Side-chain changes in a nanobody directed at TusB

The target was the sulfurtransferase complex subunit TusB from Dasania.

Target sequence: MSSLHIVNKSPLSHSCLDECLSCCQQGDELLLIEDGVLALSSLKPQQLDKLNALGLQPYVLAADVAARGLSTRLLPPFQSCDDTGFVDLCVKHPKSISWF

Starting nanobody, numbered sequentially along the chain: QVQLQESGGGLVQPGGSLRLSCAASGSVGSFYFVGWYRQAPGKQREPVAISLRSGSLSYAEPVKGRFTISRDNAQNKVYLQMNSLKPEDTAVYYCWLLDSEGFEQSWGQGTQVTVSS

Predicted structure:
Amino acid sequence: MSSLHIVNKSPLSHSCLDECLSCCQQGDELLLIEDGVLALSSLKPQQLDKLNALGLQPYVLAADVAARGLSTRLLPPFQSCDDTGFVDLCVKHPKSISWF
Amino acid sequence: QVQLQESGGGLVQPGGSLRLSCAASGSVGSFYFVGWYRQAPGKQREPVAISLRSGSLSYAEPVKGRFTISRDNAQNKVYLQMNSLKPEDTAVYYCWLLDSEGFEQSWGQGTQVTVSS
Repeated sequence: MSSLHIVNKSPLSHSCLDECLSCCQQGDELLLIEDGVLALSSLKPQQLDKLNALGLQPYVLAADVAARGLSTRLLPPFQSCDDTGFVDLCVKHPKSISWF
Repeated sequence: QVQLQESGGGLVQPGGSLRLSCAASGSVGSFYFVGWYRQAPGKQREPVAISLRSGSLSYAEPVKGRFTISRDNAQNKVYLQMNSLKPEDTAVYYCWLLDSEGFEQSWGQGTQVTVSS
């Protein structure tokens, strides 16, 4: 049973992303929203290693990326997700876990 | 926890109209997304109408121009106005929402809509 993980806090000020990555399993998906999209400019090498080990390509919510001027930082492993994509991710996974 | 209850389903003749209502109760905050899905017998659940962030609306192609989603924030209710109903609209209709506080999704138990002569 796969889970959707949602992180909305900046990795610069919170450990939510690190806590999330310690719980992720293969088949899970990760969505960064609000200040969580600041990972685009502040991802640590250890976090990248963990993403690669899990085969995770995190989604970032496009509206939140644009609102923070981060569109030019959208590079692998990150992938963009619009509001319809957010809805689809929620419905695809029977379980979601929010990290605040 | 948010709890959802649909109402307003029933039997209606082709060309008729129904208005579905979804009442949200419990730890209700702001809705991030809210909408309607449907499931016909033997079919997979499919989206019908979703109210997205910033007031944007998404409708499934077969219902465009016939169905209208709306909401009453004061009463924590969501509506689906269904006009020009067709036999292929026969399904159980489910209310769905994503709350903005904890980003938890909730489903209602469903209301039957049957369109038949």

All structures and binding outcomes described here were predicted, and none rests on an experimental measurement.

The first mutant carried F33H in CDR1, where the phenylalanine had rested against target D83, F86 and V87. The modelled interaction grew stronger, and this mutant became the reference, the design on which further mutations were made. Histidine kept the same partners, and nanobody I50 gained contact with target V87. A smaller, polar ring may better suit a site bordered by an aspartate.

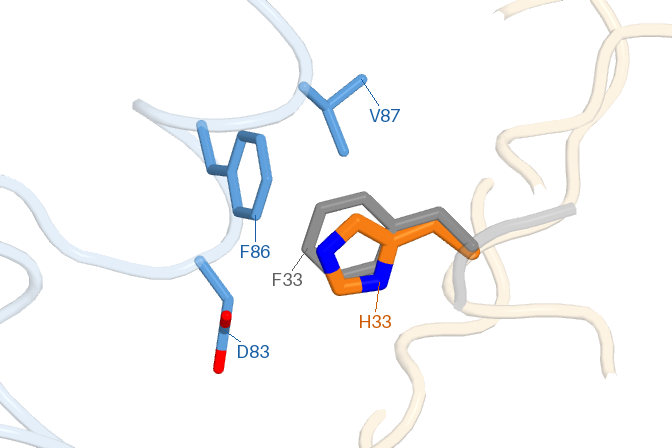
F33H beside target D83, F86 and V87, with the old side chain in gray, the new one in orange and target residues in blue. Dashes in these pictures mark polar contacts in a single prediction; some don't hold up in repeat predictions, and the text doesn't count them.

Y32F/L98Y/F103V altered CDR1 Y32, which touched target F86, and CDR3 L98 and F103, which touched target F86 and C90, and I33, respectively. The modelled interaction became much weaker, with no reliable binding pose. The lost hydroxyl, extra bulk at 98 or missing ring at 103 could each have contributed.

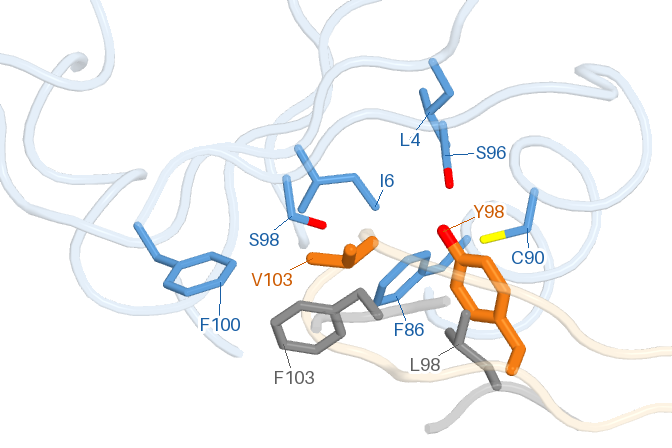
F103V and L98Y laid onto the reference pose, near target I6, F86 and C90.

Q105P replaced a CDR3 glutamine that lay against target C90 and hydrogen-bonded to the backbone of C90 and H93. This weakened the modelled interaction. Proline touched target C90 and S96 but made neither hydrogen bond, probably the cost of losing the side-chain amide.

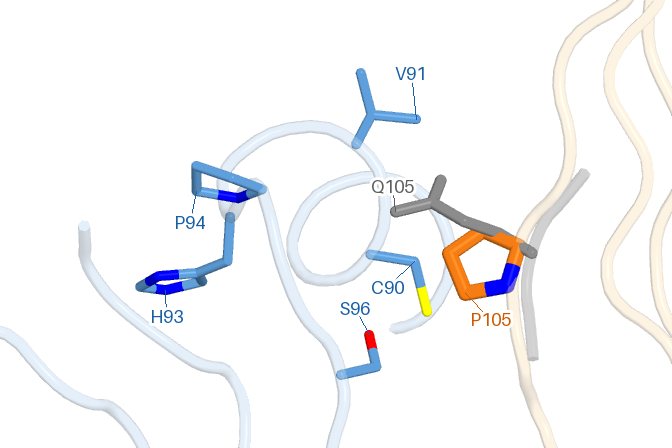
Q105P with target C90, H93 and S96.

Q105W exchanged the same hydrogen-bonding glutamine for a large aromatic residue. The modelled interaction was far weaker. Tryptophan reached target L4, C90, K95 and S96 and bonded to the C90 backbone, while nanobody W96 also gained contact with C90. The wider packing apparently could not replace glutamine's fit, including its bond to target H93.

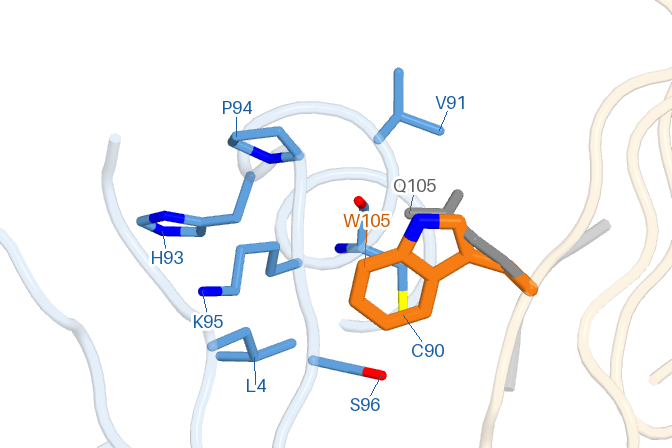
Q105W among target L4, C90, H93, K95 and S96.

L52F/L98S/G102D changed the CDR2 leucine beside target D83, the CDR3 leucine on target F86 and C90, and a CDR3 glycine whose backbone bonded to target S98. A weaker modelled interaction resulted. F52 spread across target D83, T84 and V87, and D102 kept the backbone bond while meeting target F100, but the new serine only grazed target F86. Lost hydrophobic packing at 98 was a plausible cause, though not an isolated one.

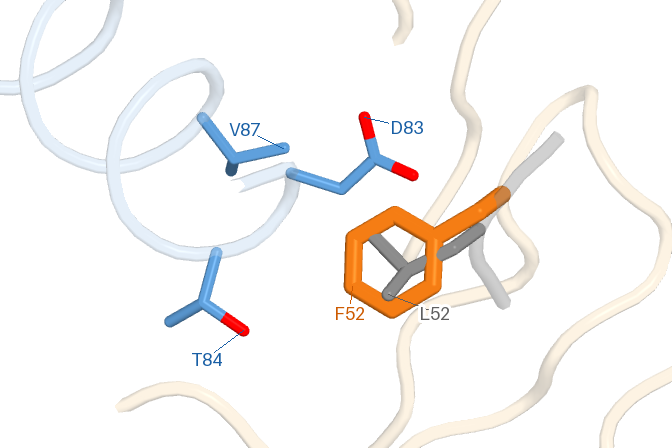
L52F with target D83, T84 and V87.

S58T added a methyl group to a CDR2 residue with no persistent target contact. The modelled interaction was essentially unchanged, and the mutation was not kept. Threonine brushed target T84, and nanobody R53 gained packing and a salt bridge with target D83, without evident benefit.

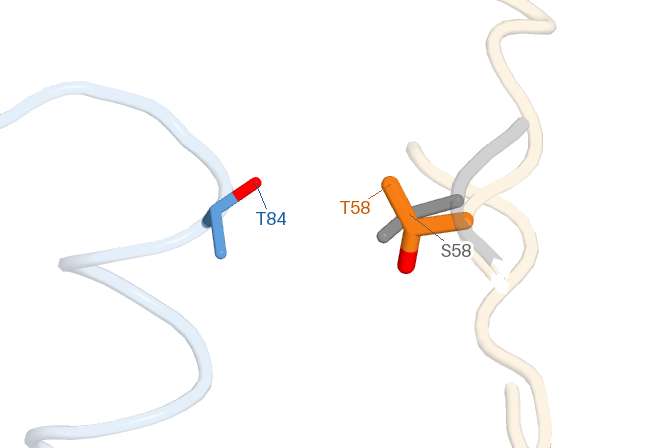
S58T near target T84.

L98A/G102S/F103N changed the CDR3 residues that met target F86 and C90, S98, and I33, respectively. The modelled interaction weakened sharply, and the nanobody could not be placed with confidence. Removing two large hydrophobic side chains may have left the loop unanchored, although replacing glycine could also have mattered.

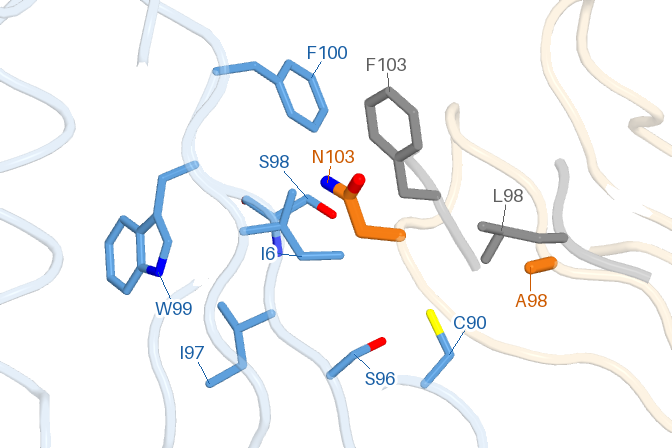
F103N and L98A superimposed on the reference pose, with target I6, C90, S98 and F100.

In H33I/L52N/Q105M, the original residues had touched target D83, F86 and V87 (H33), D83 (L52), and C90 and H93 (Q105). The mutant gave a far weaker modelled interaction and no dependable pose. Methionine cannot reproduce glutamine's hydrogen bonds, consistent with the earlier mutations at 105, but its share of the loss was unknown.

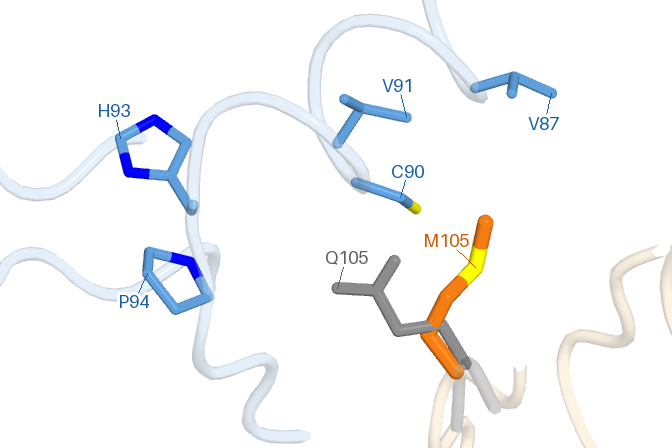
Q105M with target C90, V91 and H93.

H33K/L52Y/G102F replaced the two residues flanking target D83 and the glycine bonded to target S98. The modelled interaction was greatly weakened. No pose was trustworthy enough to explain why, although the longer or bulkier side chains may have crowded the interface.

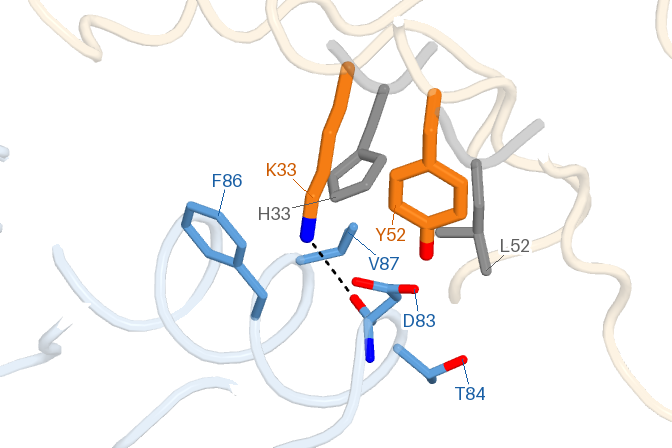
H33K and L52Y beside target D83, T84, F86 and V87.

L98W enlarged only the leucine lying on target F86 and C90. This sufficed to make the modelled interaction much weaker and the binding geometry uncertain. Because tryptophan is also hydrophobic, the likely problem was its size or shape.

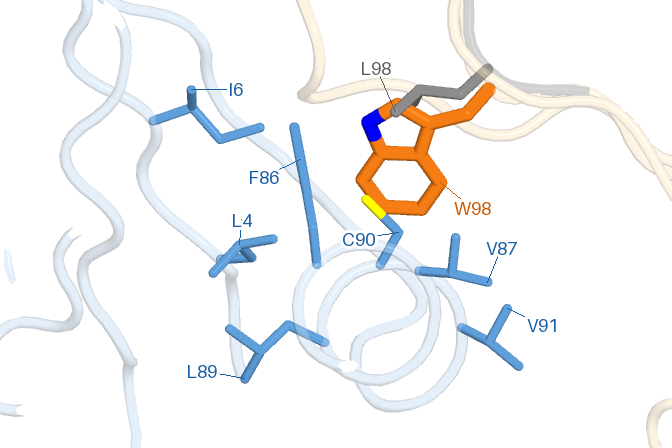
L98W laid onto the reference pose, among target F86, V87, C90 and V91.

D99N removed a negative charge from a CDR3 position that lacked a stable target partner. The modelled interaction stayed about the same, and the reference was retained. Asparagine found no partner either, suggesting that this charge mattered little.

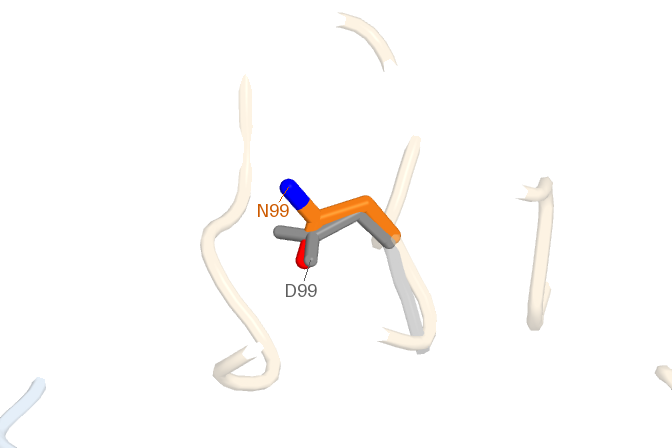
D99N, with no target residue close enough to draw.

Y32S removed the CDR1 aromatic ring that leaned on target F86. A large weakening of the modelled interaction followed, and no convincing pose emerged. Serine retains a hydroxyl but has little reach, so the ring's packing was probably important.

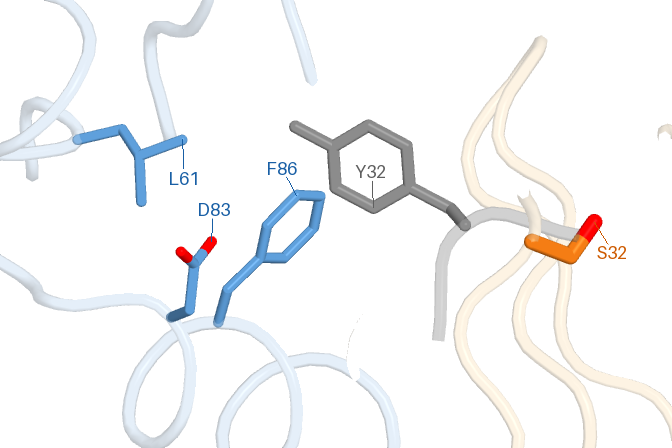
Y32S placed on the reference pose, near target L61, D83 and F86.

Y32N/L98I/F103I again changed the residues that together covered target F86, C90 and I33. The modelled interaction was much weaker, and the complex had no reliable arrangement. Loss of the Y32 ring might have been enough, as Y32S suggested, so the isoleucines could not be judged separately.

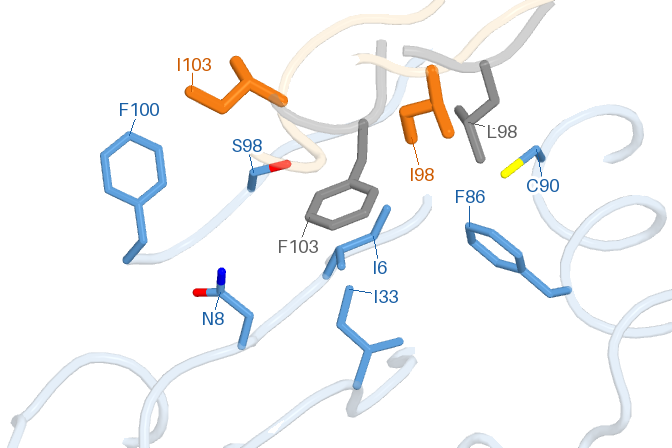
F103I and L98I with target I6, I33, F86 and C90.

V28T/L57T/D99T put a threonine in each CDR, at positions without lasting target contacts. There was no appreciable change in the modelled interaction, and the mutations were not retained. None of the threonines engaged the target steadily, which probably explained the tolerance.

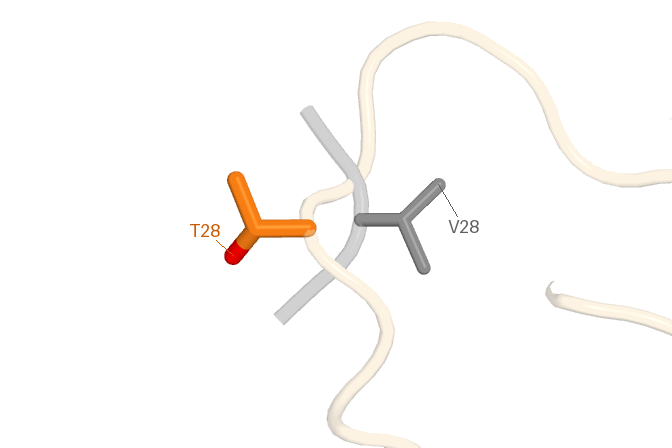
V28T, with no target residue within drawing distance.

L52F/S58T/S100G changed the leucine beside target D83 and two serines, in CDR2 and CDR3, that had no regular target partners. The modelled interaction strengthened, making this mutant, which still carried F33H, the new reference. F52 covered target D83, T84 and V87, whereas T58 and G100 made no sustained contact. The broader ring was the likeliest contributor, since S58T alone had been neutral, but glycine might have helped the loop's shape. The earlier mutant containing L52F may have been held back by its other mutations.

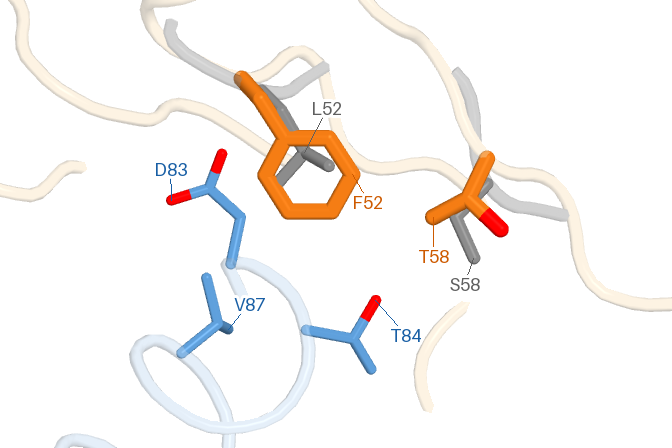
L52F and S58T with target D83, T84 and V87.

H33M/F52N/F103S removed three rings from this reference, in which H33 touched target D83 and V87, F52 touched those and T84, and F103 touched target I6 and I33. The modelled interaction became far weaker, leaving no credible pose. Packing was presumably lost at both patches, though no single mutation could be blamed.

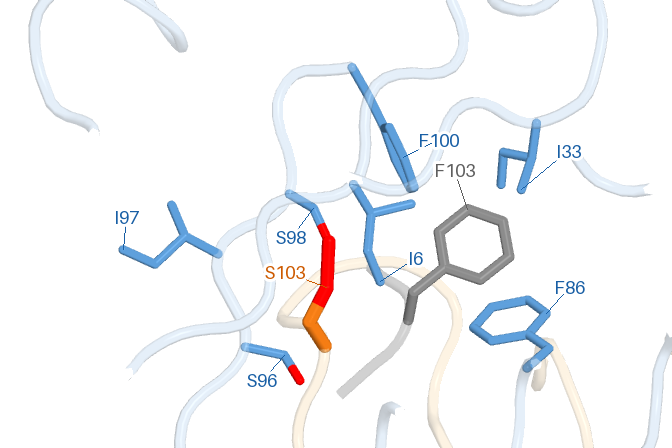
F103S near target I6, I33, F86 and F100.

H33F/F52L/F103Y restored two starting residues beside target D83 and added a hydroxyl to the ring on target I6 and I33. Together they weakened the modelled interaction greatly. Y103 touched target I33 and F100 and hydrogen-bonded to E34, but left I6. F33 reached target F86 and nanobody R53 formed a salt bridge with D83, yet L52 met only D83 and nanobody I50 lost target V87. The new polar contacts apparently did not offset the lost packing.

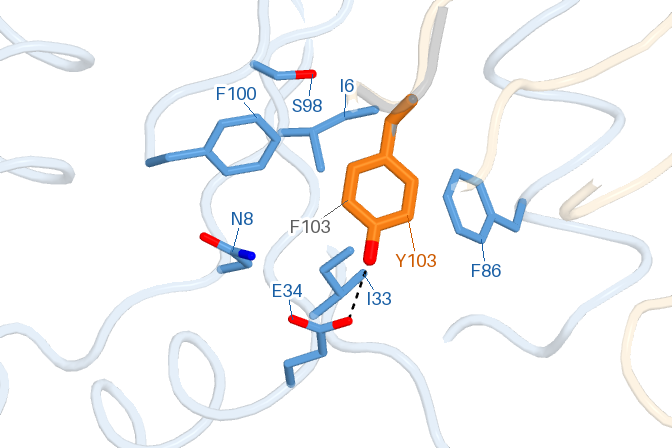
F103Y with target I6, I33, E34 and F100.

H33F alone reverted the histidine that sat against target D83 and V87. The modelled interaction was weaker, so histidine stayed. Phenylalanine kept both contacts and added target F86, so contacts alone did not explain the result, but it agreed with the preference seen in the first mutant.

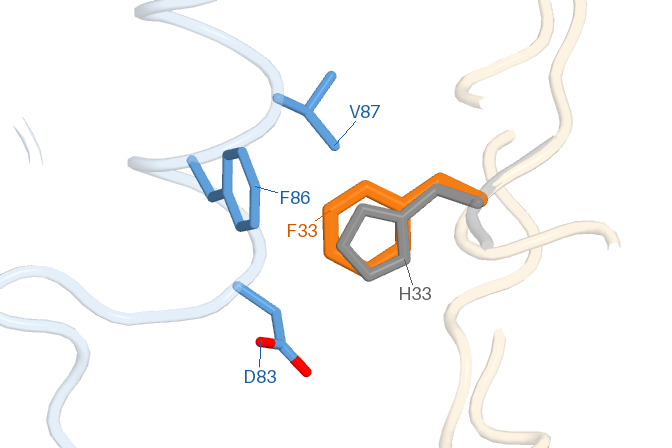
H33F beside target D83, F86 and V87.

The best design overall was F33H/L52F/S58T/S100G. Its modelled interaction was far stronger than that of the starting nanobody, and its interface was predicted with moderate confidence.

Final sequence: QVQLQESGGGLVQPGGSLRLSCAASGSVGSFYHVGWYRQAPGKQREPVAISFRSGSLTYAEPVKGRFTISRDNAQNKVYLQMNSLKPEDTAVYYCWLLDGEGFEQSWGQGTQVTVSS

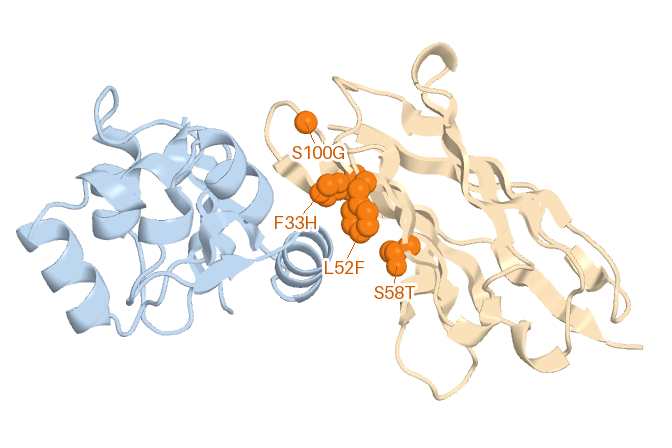
The final complex, with TusB in pale blue, the nanobody in pale orange and the side chains that differ from the start as orange spheres.

The predictions favored a binder that covered the target's helical surface at F86, V87, C90 and V91 with well-fitting hydrophobic side chains. Single mutations supported tyrosine at nanobody position 32, leucine rather than a bulky ring at 98, histidine over phenylalanine at 33, and glutamine at 105 to bond with the target backbone. Combined mutations gave less direct support for phenylalanine at 52, over target D83, T84 and V87, and at 103, against target I6 and I33. Nanobody Y37, I50, W96 and W107 completed the packing around target V87 and V91 but were never varied, and G102 supplied a backbone bond to target S98. The predictions tolerated modest changes at nanobody positions 28, 57, 58 and 99. They disfavored stripping away the interface rings, overfilling position 98, and trading the hydrogen bonds of Q105 for additional packing.